# Nanobody design against PurS

The target was phosphoribosylformylglycinamidine synthase subunit PurS from Actinomycetes.

Target sequence: MPVPVAAAGKLLDVRCPSPGASTTTEEQHVARVVVEVMPKAEILDPQGQAITGALSRLGFAGVTDVRQGKRFELEVDGSVGDEELEKIAESLLANTVIEDWAIRRIDGDA

Starting nanobody, numbered sequentially along the chain: QVQLVESGGGLVQAEGSLRLSCLVSGDSSIIAPIGWYRQAPGKQREFVARITISGRTDYADSVRGRFTISKDNSKKTLYLQMGSLQPEDTAVYYCRLAAFPEYWGQGTQVTVSS

Computed backbone of the complex, before any changes:
Amino acid sequence: MPVPVAAAGKLLDVRCPSPGASTTTEEQHVARVVVEVMPKAEILDPQGQAITGALSRLGFAGVTDVRQGKRFELEVDGSVGDEELEKIAESLLANTVIEDWAIRRIDGDA
Amino acid sequence: QVQLVESGGGLVQAEGSLRLSCLVSGDSSIIAPIGWYRQAPGKQREFVARITISGRTDYADSVRGRFTISKDNSKKTLYLQMGSLQPEDTAVYYCRLAAFPEYWGQGTQVTVSS
């Protein structure tokens, strides 16, 4: 009748894998997700237009357009699916009336 | 590394219908809205329709009610069903994946005769 000692055992943390139990936990892996947000291509970007104008006045005439966006880096576990990521992007990260979003899952590529 | 290939364009009479397809191949790590743009000769490219992973759609006012965007994920294909076509809908239609940078197809010609 083995009694696992939580303080001394195979305990990685509170999710100690129990041999012979059904709680193998490889799904605890954290993955990286990048969400990029930019003004829609068909929509005027007032901040970018203002920057373009200021650059011209400062003497940087070769810059003919500027568009500004946001990048979010998320760490997610395996329970977070593609539709859930879409909800996150659309509800919190982007104003979908005037912005596009794109998500890329990244798994430690060099 | 994403490729988009449009098909289904052609000549159609006014008030007619046409269905465009866009086959998407390559990198599946990108999750982004996908849609249609069009460009008439001598004009700027303009937005037509887009659809998200969950199926939420958005349309330009000029096509709302006449065009329907849809997708079939198992076939990796985006569709544009175009109804009540008018001569003003004549353009090259492009498929776009709204990633950064974005991906475009080569386009398919749609010509609506009066």
């Amino acid at each position: 009748m083995p009694v696992p000692v939580a303080a001394a055992g195979k305990l990685l943390d509170v999710r100690c894998p129990s041999p012979g139990a059904s709680t193998t936990t490889e799904e605890q892996h954290v993955a990286r997700v990048v969400v990029e947000v930019m003004p829609k291509a068909e929509i005027l970007d007032p901040q970018g237009q203002a920057i373009t104008g200021a650059l011209s006045r400062l003497g940087f005439a070769g810059v003919t357009d500027v568009r500004q966006g946001k990048r979010f880096e998320l760490e997610v576990d395996g329970s977070v699916g593609d539709e859930e990521l879409e909800k996150i992007a659309e509800s919190l990260l982007a104003n979908t009336v005037i912005e596009d979003w794109a998500i890329r899952r990244i798994d430690g590529d060099a | 590394q994403v490729q988009l290939v449009e098909s289904g364009g052609g000549l159609v009479q006014a008030e007619g219908s046409l269905r465009l397809s866009c086959l998407v191949s390559g990198d599946s790590s990108i999750i982004a809205p996908i849609g249609w743009y069009r460009q008439a000769p001598g004009k700027q490219r303009e937005f037509v329709a887009r659809i998200t992973i969950s199926g939420r759609t958005d349309y330009a006012d000029s096509v709302r009610g006449r065009f329907t965007i849809s997708k079939d994920n198992s076939k990796k294909t985006l569709y544009l069903q175009m109804g009540s076509l008018q001569p003003e809908d004549t353009a090259v239609y492009y498929c776009r994946l709204a990633a950064f940078p974005e991906y475009w197809g080569q386009g398919t010609q749609v010509t609506v005769s009066s």

All structures and binding outcomes here came from prediction, and none was measured.

Trial 1. The binder received leucine in place of Ile31 in CDR1 and, in CDR2, alanine in place of Ile53 and glutamate in place of Asp58. It was predicted to bind more tightly and became the template, the design on which further trials were built. Glu58 formed a salt bridge with target Lys40, plausibly because it reached farther than aspartate. Leu31 and Ala53 kept their backbone hydrogen bonds to target Ile103 and Glu86, respectively, although binder positions 29 and 31 lost contact with target Arg105.

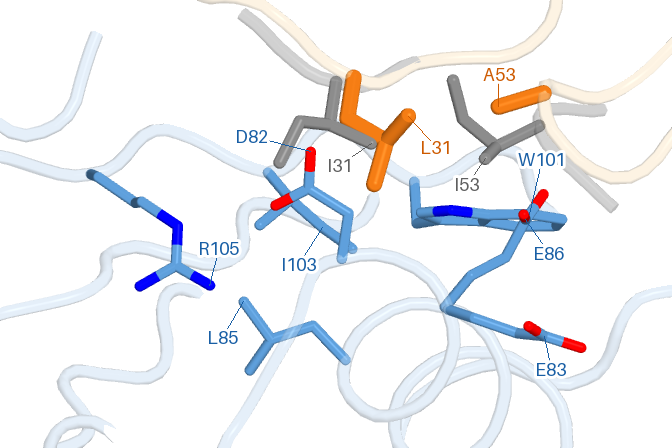
Leucine in place of Ile31 and alanine in place of Ile53, with old side chains gray, new ones orange, and target residues, including Asp82, Glu86 and Ile103, blue. Each close-up shows one of several predicted models, with close polar atoms joined by dashes; the discussion ignores those that don't recur across predictions.

Trial 2. Tyrosine in place of Arg50 and isoleucine in place of Arg56, both in CDR2, left predicted affinity about the same, and the template was kept. Arg50 had formed salt bridges with target Glu42 and Asp100, and Arg56 with target Glu90. Neither new residue made a lasting contact. Gains elsewhere may have compensated, including backbone hydrogen bonds from binder Ser29 to target Arg105 and from binder Ala53 to target Glu90.

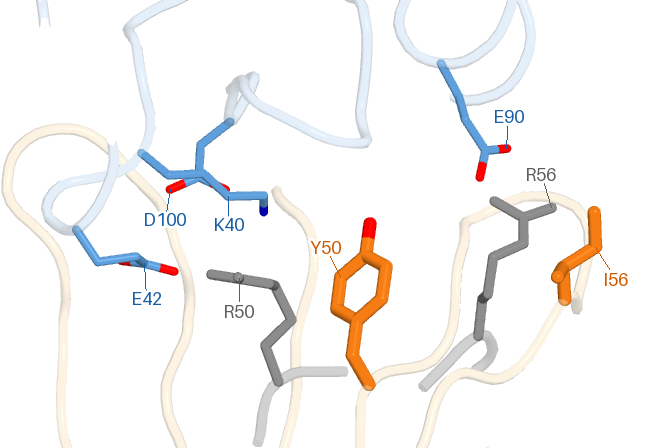
Tyrosine in place of Arg50 and isoleucine in place of Arg56, with target Lys40, Glu42, Glu90 and Asp100.

Trial 3. CDR2 took histidine in place of Arg50, isoleucine in place of Ala53 and glutamate in place of Arg56. These were predicted to destabilize the complex greatly. Ile53 rested against target Asp82, Glu86 and Trp101, but the arginine salt bridges vanished and the binder shifted. Glu56 may also have been repelled by target Glu90.

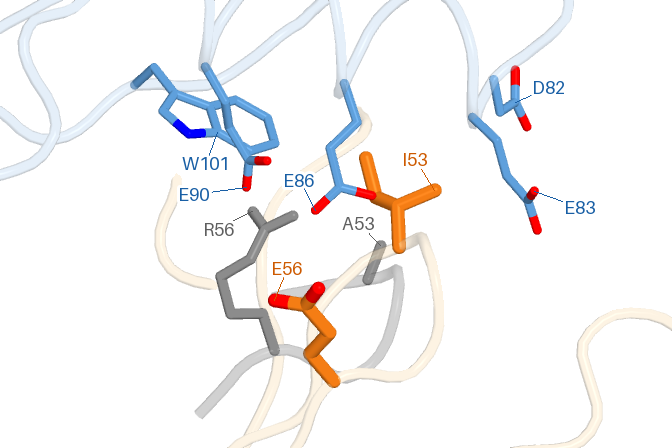
Isoleucine in place of Ala53 and glutamate in place of Arg56, with target Asp82, Glu86, Glu90 and Trp101.

Trial 4. With lysine in place of Ala32 in CDR1 and leucine in place of Arg96 in CDR3, the design was far inferior by the score. Ala32 had sat against target Ala102, and Arg96 had paired with target Asp100. The variant could not be placed reliably on the target, so crowding by lysine and the loss of a charge pair were only possible explanations.

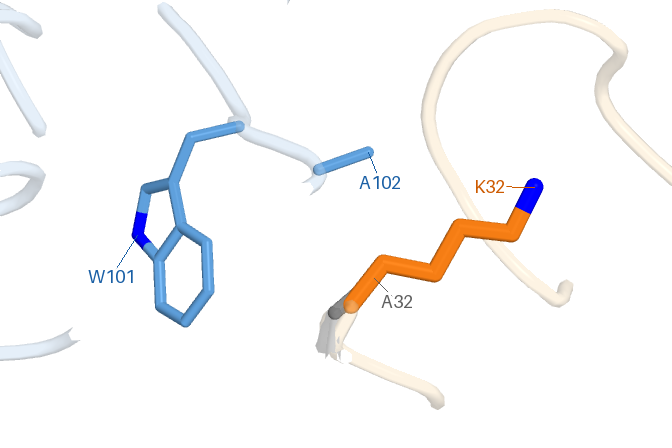
Lysine in place of Ala32, with target Trp101 and Ala102.

Trial 5. Threonine in place of Ser28 in CDR1 and lysine in place of Ser54 in CDR2 were expected to enhance affinity, and both entered the template. Position 28 had no stable contact before or after. Lys54 preserved the backbone hydrogen bond to target Glu86 and lay against target Glu83 and Glu86. Its positive charge may have suited this acidic helix, though no salt bridge appeared.

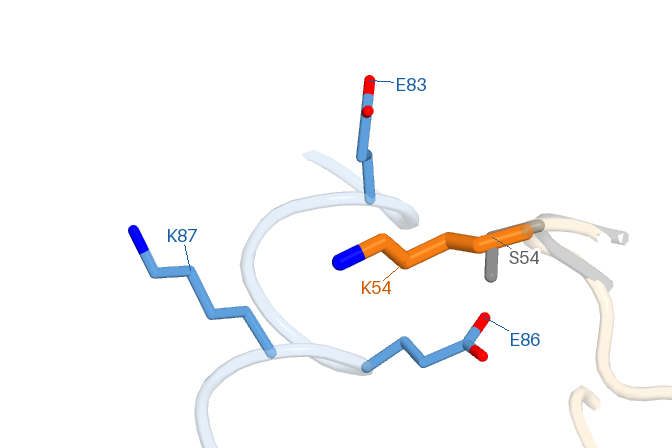
Lysine in place of Ser54, with target Glu83, Glu86 and Lys87.

Trial 6. The replacements were asparagine in place of Thr52, lysine in place of Ala53 and serine in place of Arg56, all in CDR2. The design was predicted to bind much more weakly. Asn52 hydrogen-bonded to target Glu90, and Lys53 paired with target Asp82. These gains apparently did not offset losing the Arg56 salt bridge, Thr52's contacts with target Glu86 and Trp101, and binder Lys54's hold on that same glutamate.

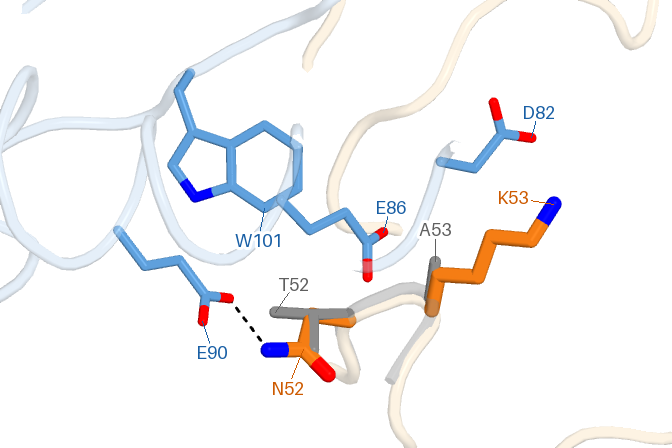
Asparagine in place of Thr52 and lysine in place of Ala53, with target Asp82, Glu86, Glu90 and Trp101.

Trial 7. Serine in place of Lys54 in CDR2, together with serine in place of Ala98 in CDR3, was expected to reduce affinity. Ser54 only grazed target Glu86, where lysine had supplied packing and a backbone hydrogen bond. Ser98 still lay against target Asp100, while binder Tyr37 lost its packing with target Ala41. Either replacement could have been responsible.

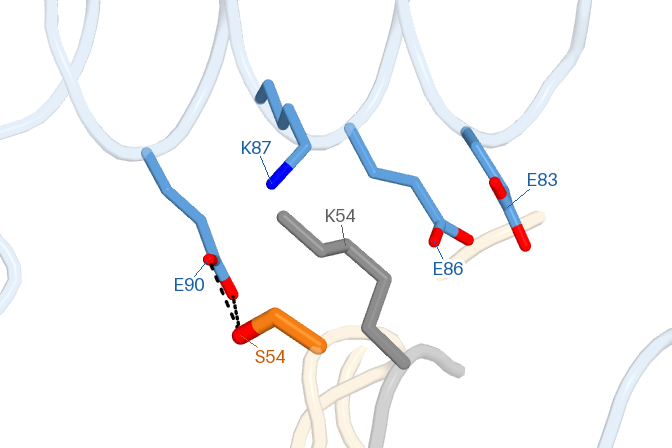
Serine in place of Lys54, with target Glu83, Glu86, Lys87 and Glu90.

Trial 8. All three CDRs changed, with leucine in place of Ile30, leucine in place of Arg50 and tyrosine in place of Arg96. The combination was predicted to destabilize the complex severely. No dependable binding arrangement emerged, leaving the new contacts unknown. Ile30 had leaned on target Arg104, and both arginines had paired with target Asp100, so leaving that aspartate without its positive partners was a plausible cause.

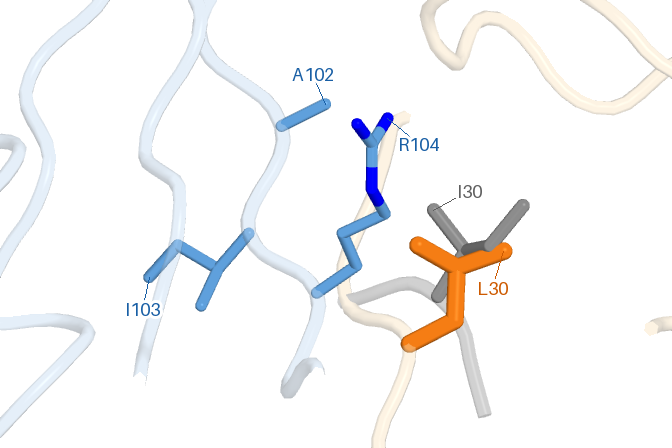
Leucine in place of Ile30, with target Ala102, Ile103 and Arg104.

Trial 9. CDR1 received tryptophan in place of both Leu31 and Pro33. By the score, the result was far inferior. Trp31 retained the contacts with target Asp82 and Ile103, and Trp33 still met target Trp101. However, the binder moved, perhaps to accommodate the large rings. Its framework residues Tyr37 and Phe47 lost packing with target Ala41 and Glu42, and its Lys54 lost the backbone hydrogen bond to target Glu86.

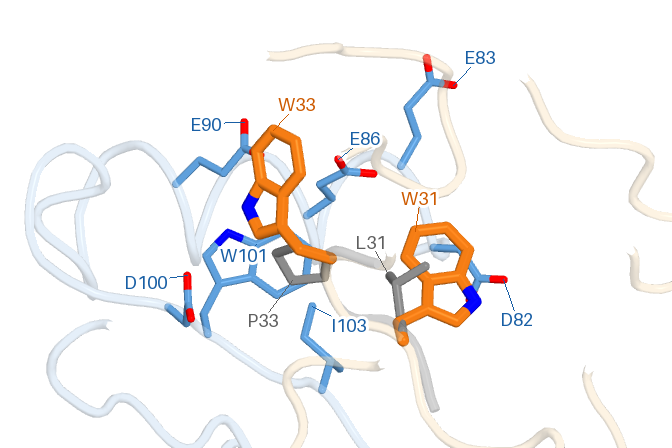
Tryptophan in place of Leu31 and Pro33, with target Asp82, Glu86, Trp101 and Ile103.

Trial 10. A design with valine in place of Thr52 and lysine in place of Arg56 was predicted to bind more weakly. Valine lacked the hydroxyl for Thr52's hydrogen bond to target Glu86. Lys56 kept the positive charge but not the salt bridge to target Glu90, suggesting that arginine's reach or shape mattered. Binder Ala53 gained contacts with both glutamates, while binder Lys54 lost its hold on target Glu86.

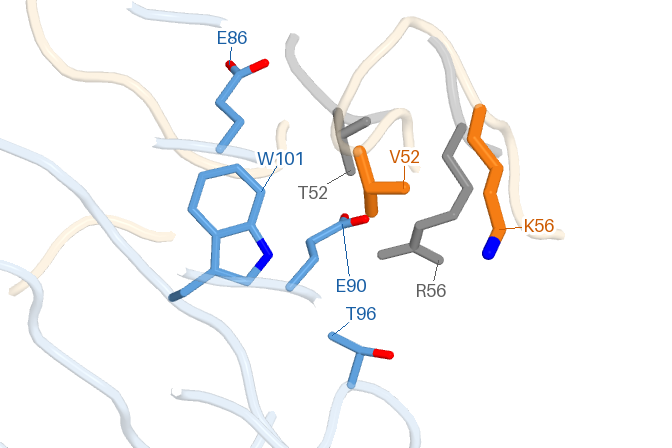
Valine in place of Thr52 and lysine in place of Arg56, with target Glu86, Glu90 and Trp101.

Trial 11. CDR1 was given glycine in place of Leu31, valine in place of Ala32 and serine in place of Pro33. Predicted binding was essentially unchanged, and the template stayed. Val32 still met target Ala102, but positions 31 and 33 lost their packing. The loop appeared to compensate: binder Ile30 left target Arg104 and took over Leu31's role, lying against target Asp82 and hydrogen-bonding to the backbone of target Ile103.

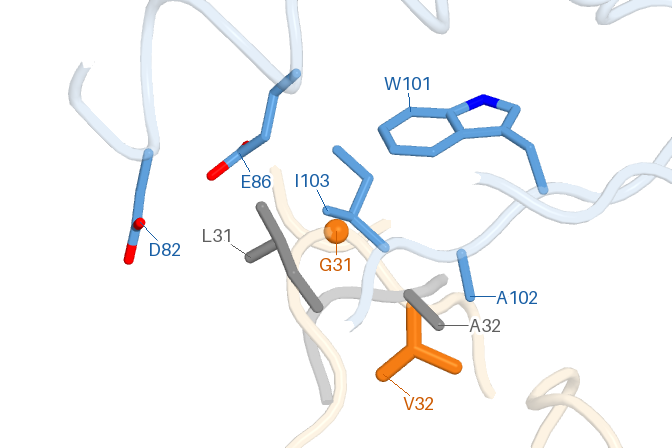
Glycine in place of Leu31 and valine in place of Ala32, with target Asp82, Trp101, Ala102 and Ile103.

Trial 12. Valine in place of Thr52 and arginine in place of Lys54 were expected to reduce affinity. Val52 gave up the hydrogen bond to target Glu86 and only brushed target Trp101. Arg54 gained a salt bridge with target Glu90 but came close to the positive charge of target Lys87. That repulsion or the looser packing may have outweighed the gain.

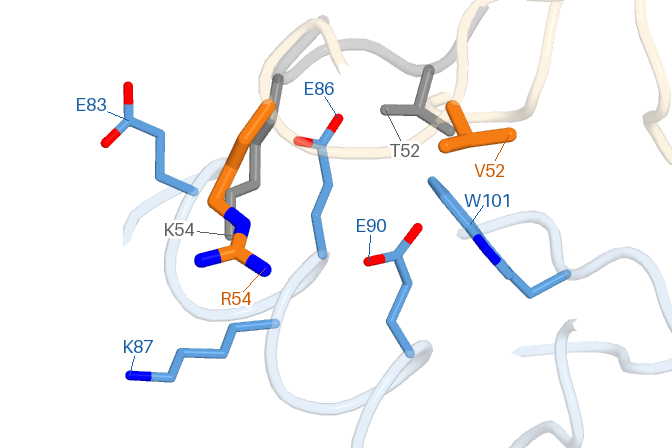
Arginine in place of Lys54 and valine in place of Thr52, with target Glu86, Lys87, Glu90 and Trp101.

Trial 13. With asparagine in place of Ser29 in CDR1 and phenylalanine in place of Arg56 in CDR2, the nanobody was predicted to bind far more weakly. Asn29 added a hydrogen bond to the backbone of target Arg105, but uncharged Phe56 found no lasting partner. The binder shifted, and its Lys54 took over the salt bridge to target Glu90, apparently without making up for the disruption.

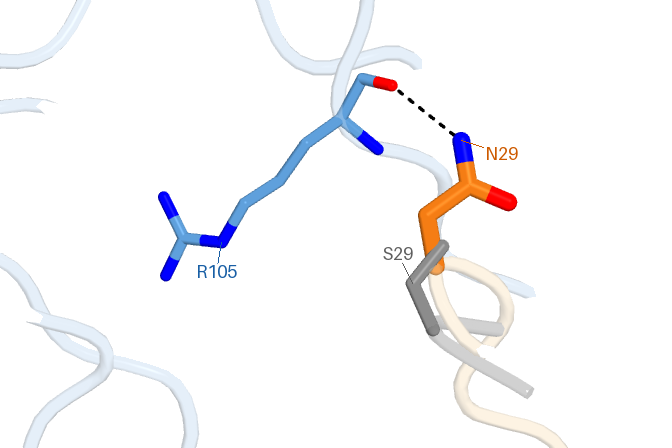
Asparagine in place of Ser29, with target Arg105 and the old binder superimposed on the new pose.

Trial 14. Threonine in place of Pro33 and glycine in place of Arg50 were predicted to destabilize the complex markedly. Neither held a contact, so Pro33's packing against target Trp101 and Arg50's salt bridges were lost together. The binder changed position, and its Tyr37 and Phe47 came away from the target loop at Ala41 and Glu42. Arg50 may have helped hold the framework there.

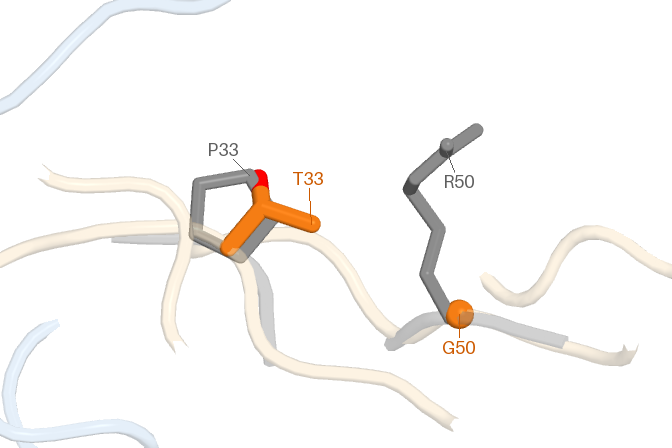
Glycine in place of Arg50 and threonine in place of Pro33, with the old binder superimposed on the new pose and no target residue near enough to draw.

Trial 15. Leucine was put in place of each of Ile30, Arg50 and Arg56. A large reduction in affinity was expected. Leu30 still rested on target Arg104, but the other leucines could not pair with the target's acids, and framework contacts with target Ala41 and Glu42 disappeared. The contacts did not clearly explain why losing the same arginines had been tolerated in trial 2.

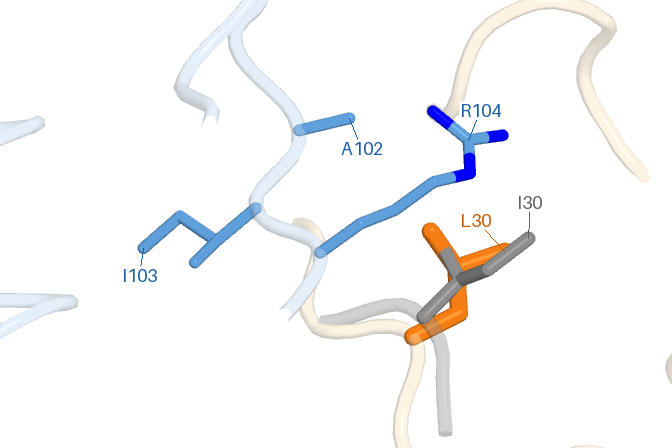
Leucine in place of Ile30, with target Ala102, Ile103 and Arg104.

Trial 16. CDR1 took methionine in place of Ser29, arginine in place of Ile30 and valine in place of Leu31. This design was greatly inferior by the score. None of the three engaged the target steadily, and the backbone hydrogen bond to target Ile103 was lost, as was packing by binder Ala32 and Pro33. The binder settled in a different position. Placing arginine where Ile30 had touched target Arg104 may have repelled the loop.

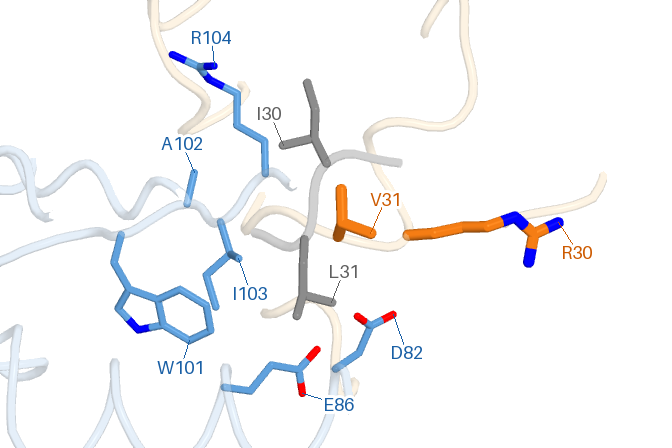
Valine in place of Leu31 and arginine in place of Ile30, with target Asp82, Trp101, Ile103 and Arg104.

Trial 17. Valine in place of Thr52 and serine in place of Lys54 were predicted to stabilize the complex, and both entered the template. Val52 nestled against target Glu86 and Trp101, while Ser54 hydrogen-bonded to that glutamate through both backbone and side chain. Each replacement had appeared in inferior designs with other partners. They may have complemented each other here, with serine supplying the hydroxyl that valine lacked.

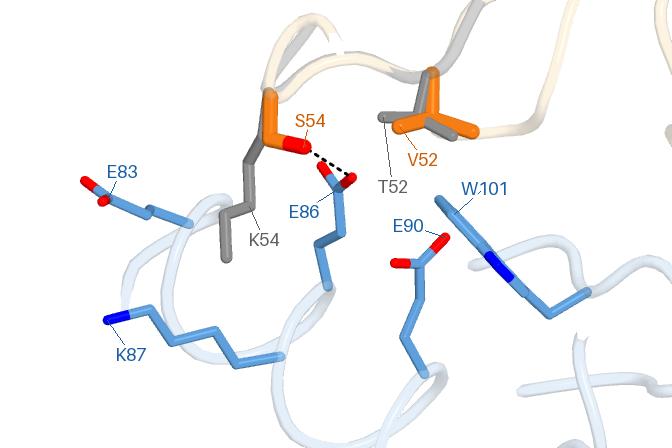
Valine in place of Thr52 and serine in place of Lys54, with target Glu83, Glu86, Glu90 and Trp101.

The design from trial 17 was the best overall, with a confidently modelled interface, and was predicted to bind far more tightly than the starting nanobody. It carried Thr28, Leu31, Val52, Ala53 and Glu58, while position 54 had returned to serine.

Final sequence: QVQLVESGGGLVQAEGSLRLSCLVSGDTSILAPIGWYRQAPGKQREFVARIVASGRTEYADSVRGRFTISKDNSKKTLYLQMGSLQPEDTAVYYCRLAAFPEYWGQGTQVTVSS

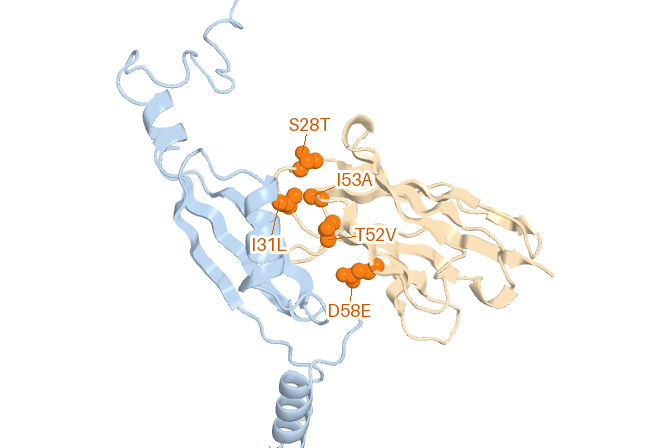
The final complex, with the target pale blue, the binder pale orange and side chains that differ from the start shown as orange spheres.

The predictions favored a binder that covered the target strand from Asp100 to Arg104 with nonpolar side chains. Binder Ile30, Leu31, Ala32 and Pro33 did this from CDR1, with a backbone hydrogen bond to target Ile103, and were joined by Ala98 and the never-varied Phe100 from CDR3. Around this patch they favored complementary charges: binder Arg50 with target Glu42 and Asp100, binder Arg96 with target Asp100, binder Arg56 with target Glu90, and binder Glu58 with target Lys40. Near target Glu86, the preferred binder combination was compact, with valine at 52, alanine at 53 and a serine hydroxyl at 54. The aromatic framework residues Tyr37 and Phe47 met the target loop at Glu42.

The predictions disfavored designs with tryptophans at binder positions 31 and 33 or a positive charge at 30 or 32. They also disfavored removing the binder's interface arginines, with trial 2 the only exception. Because replacements always came in groups, these preferences applied most securely to combinations, and a new salt bridge alone did not ensure tighter predicted binding.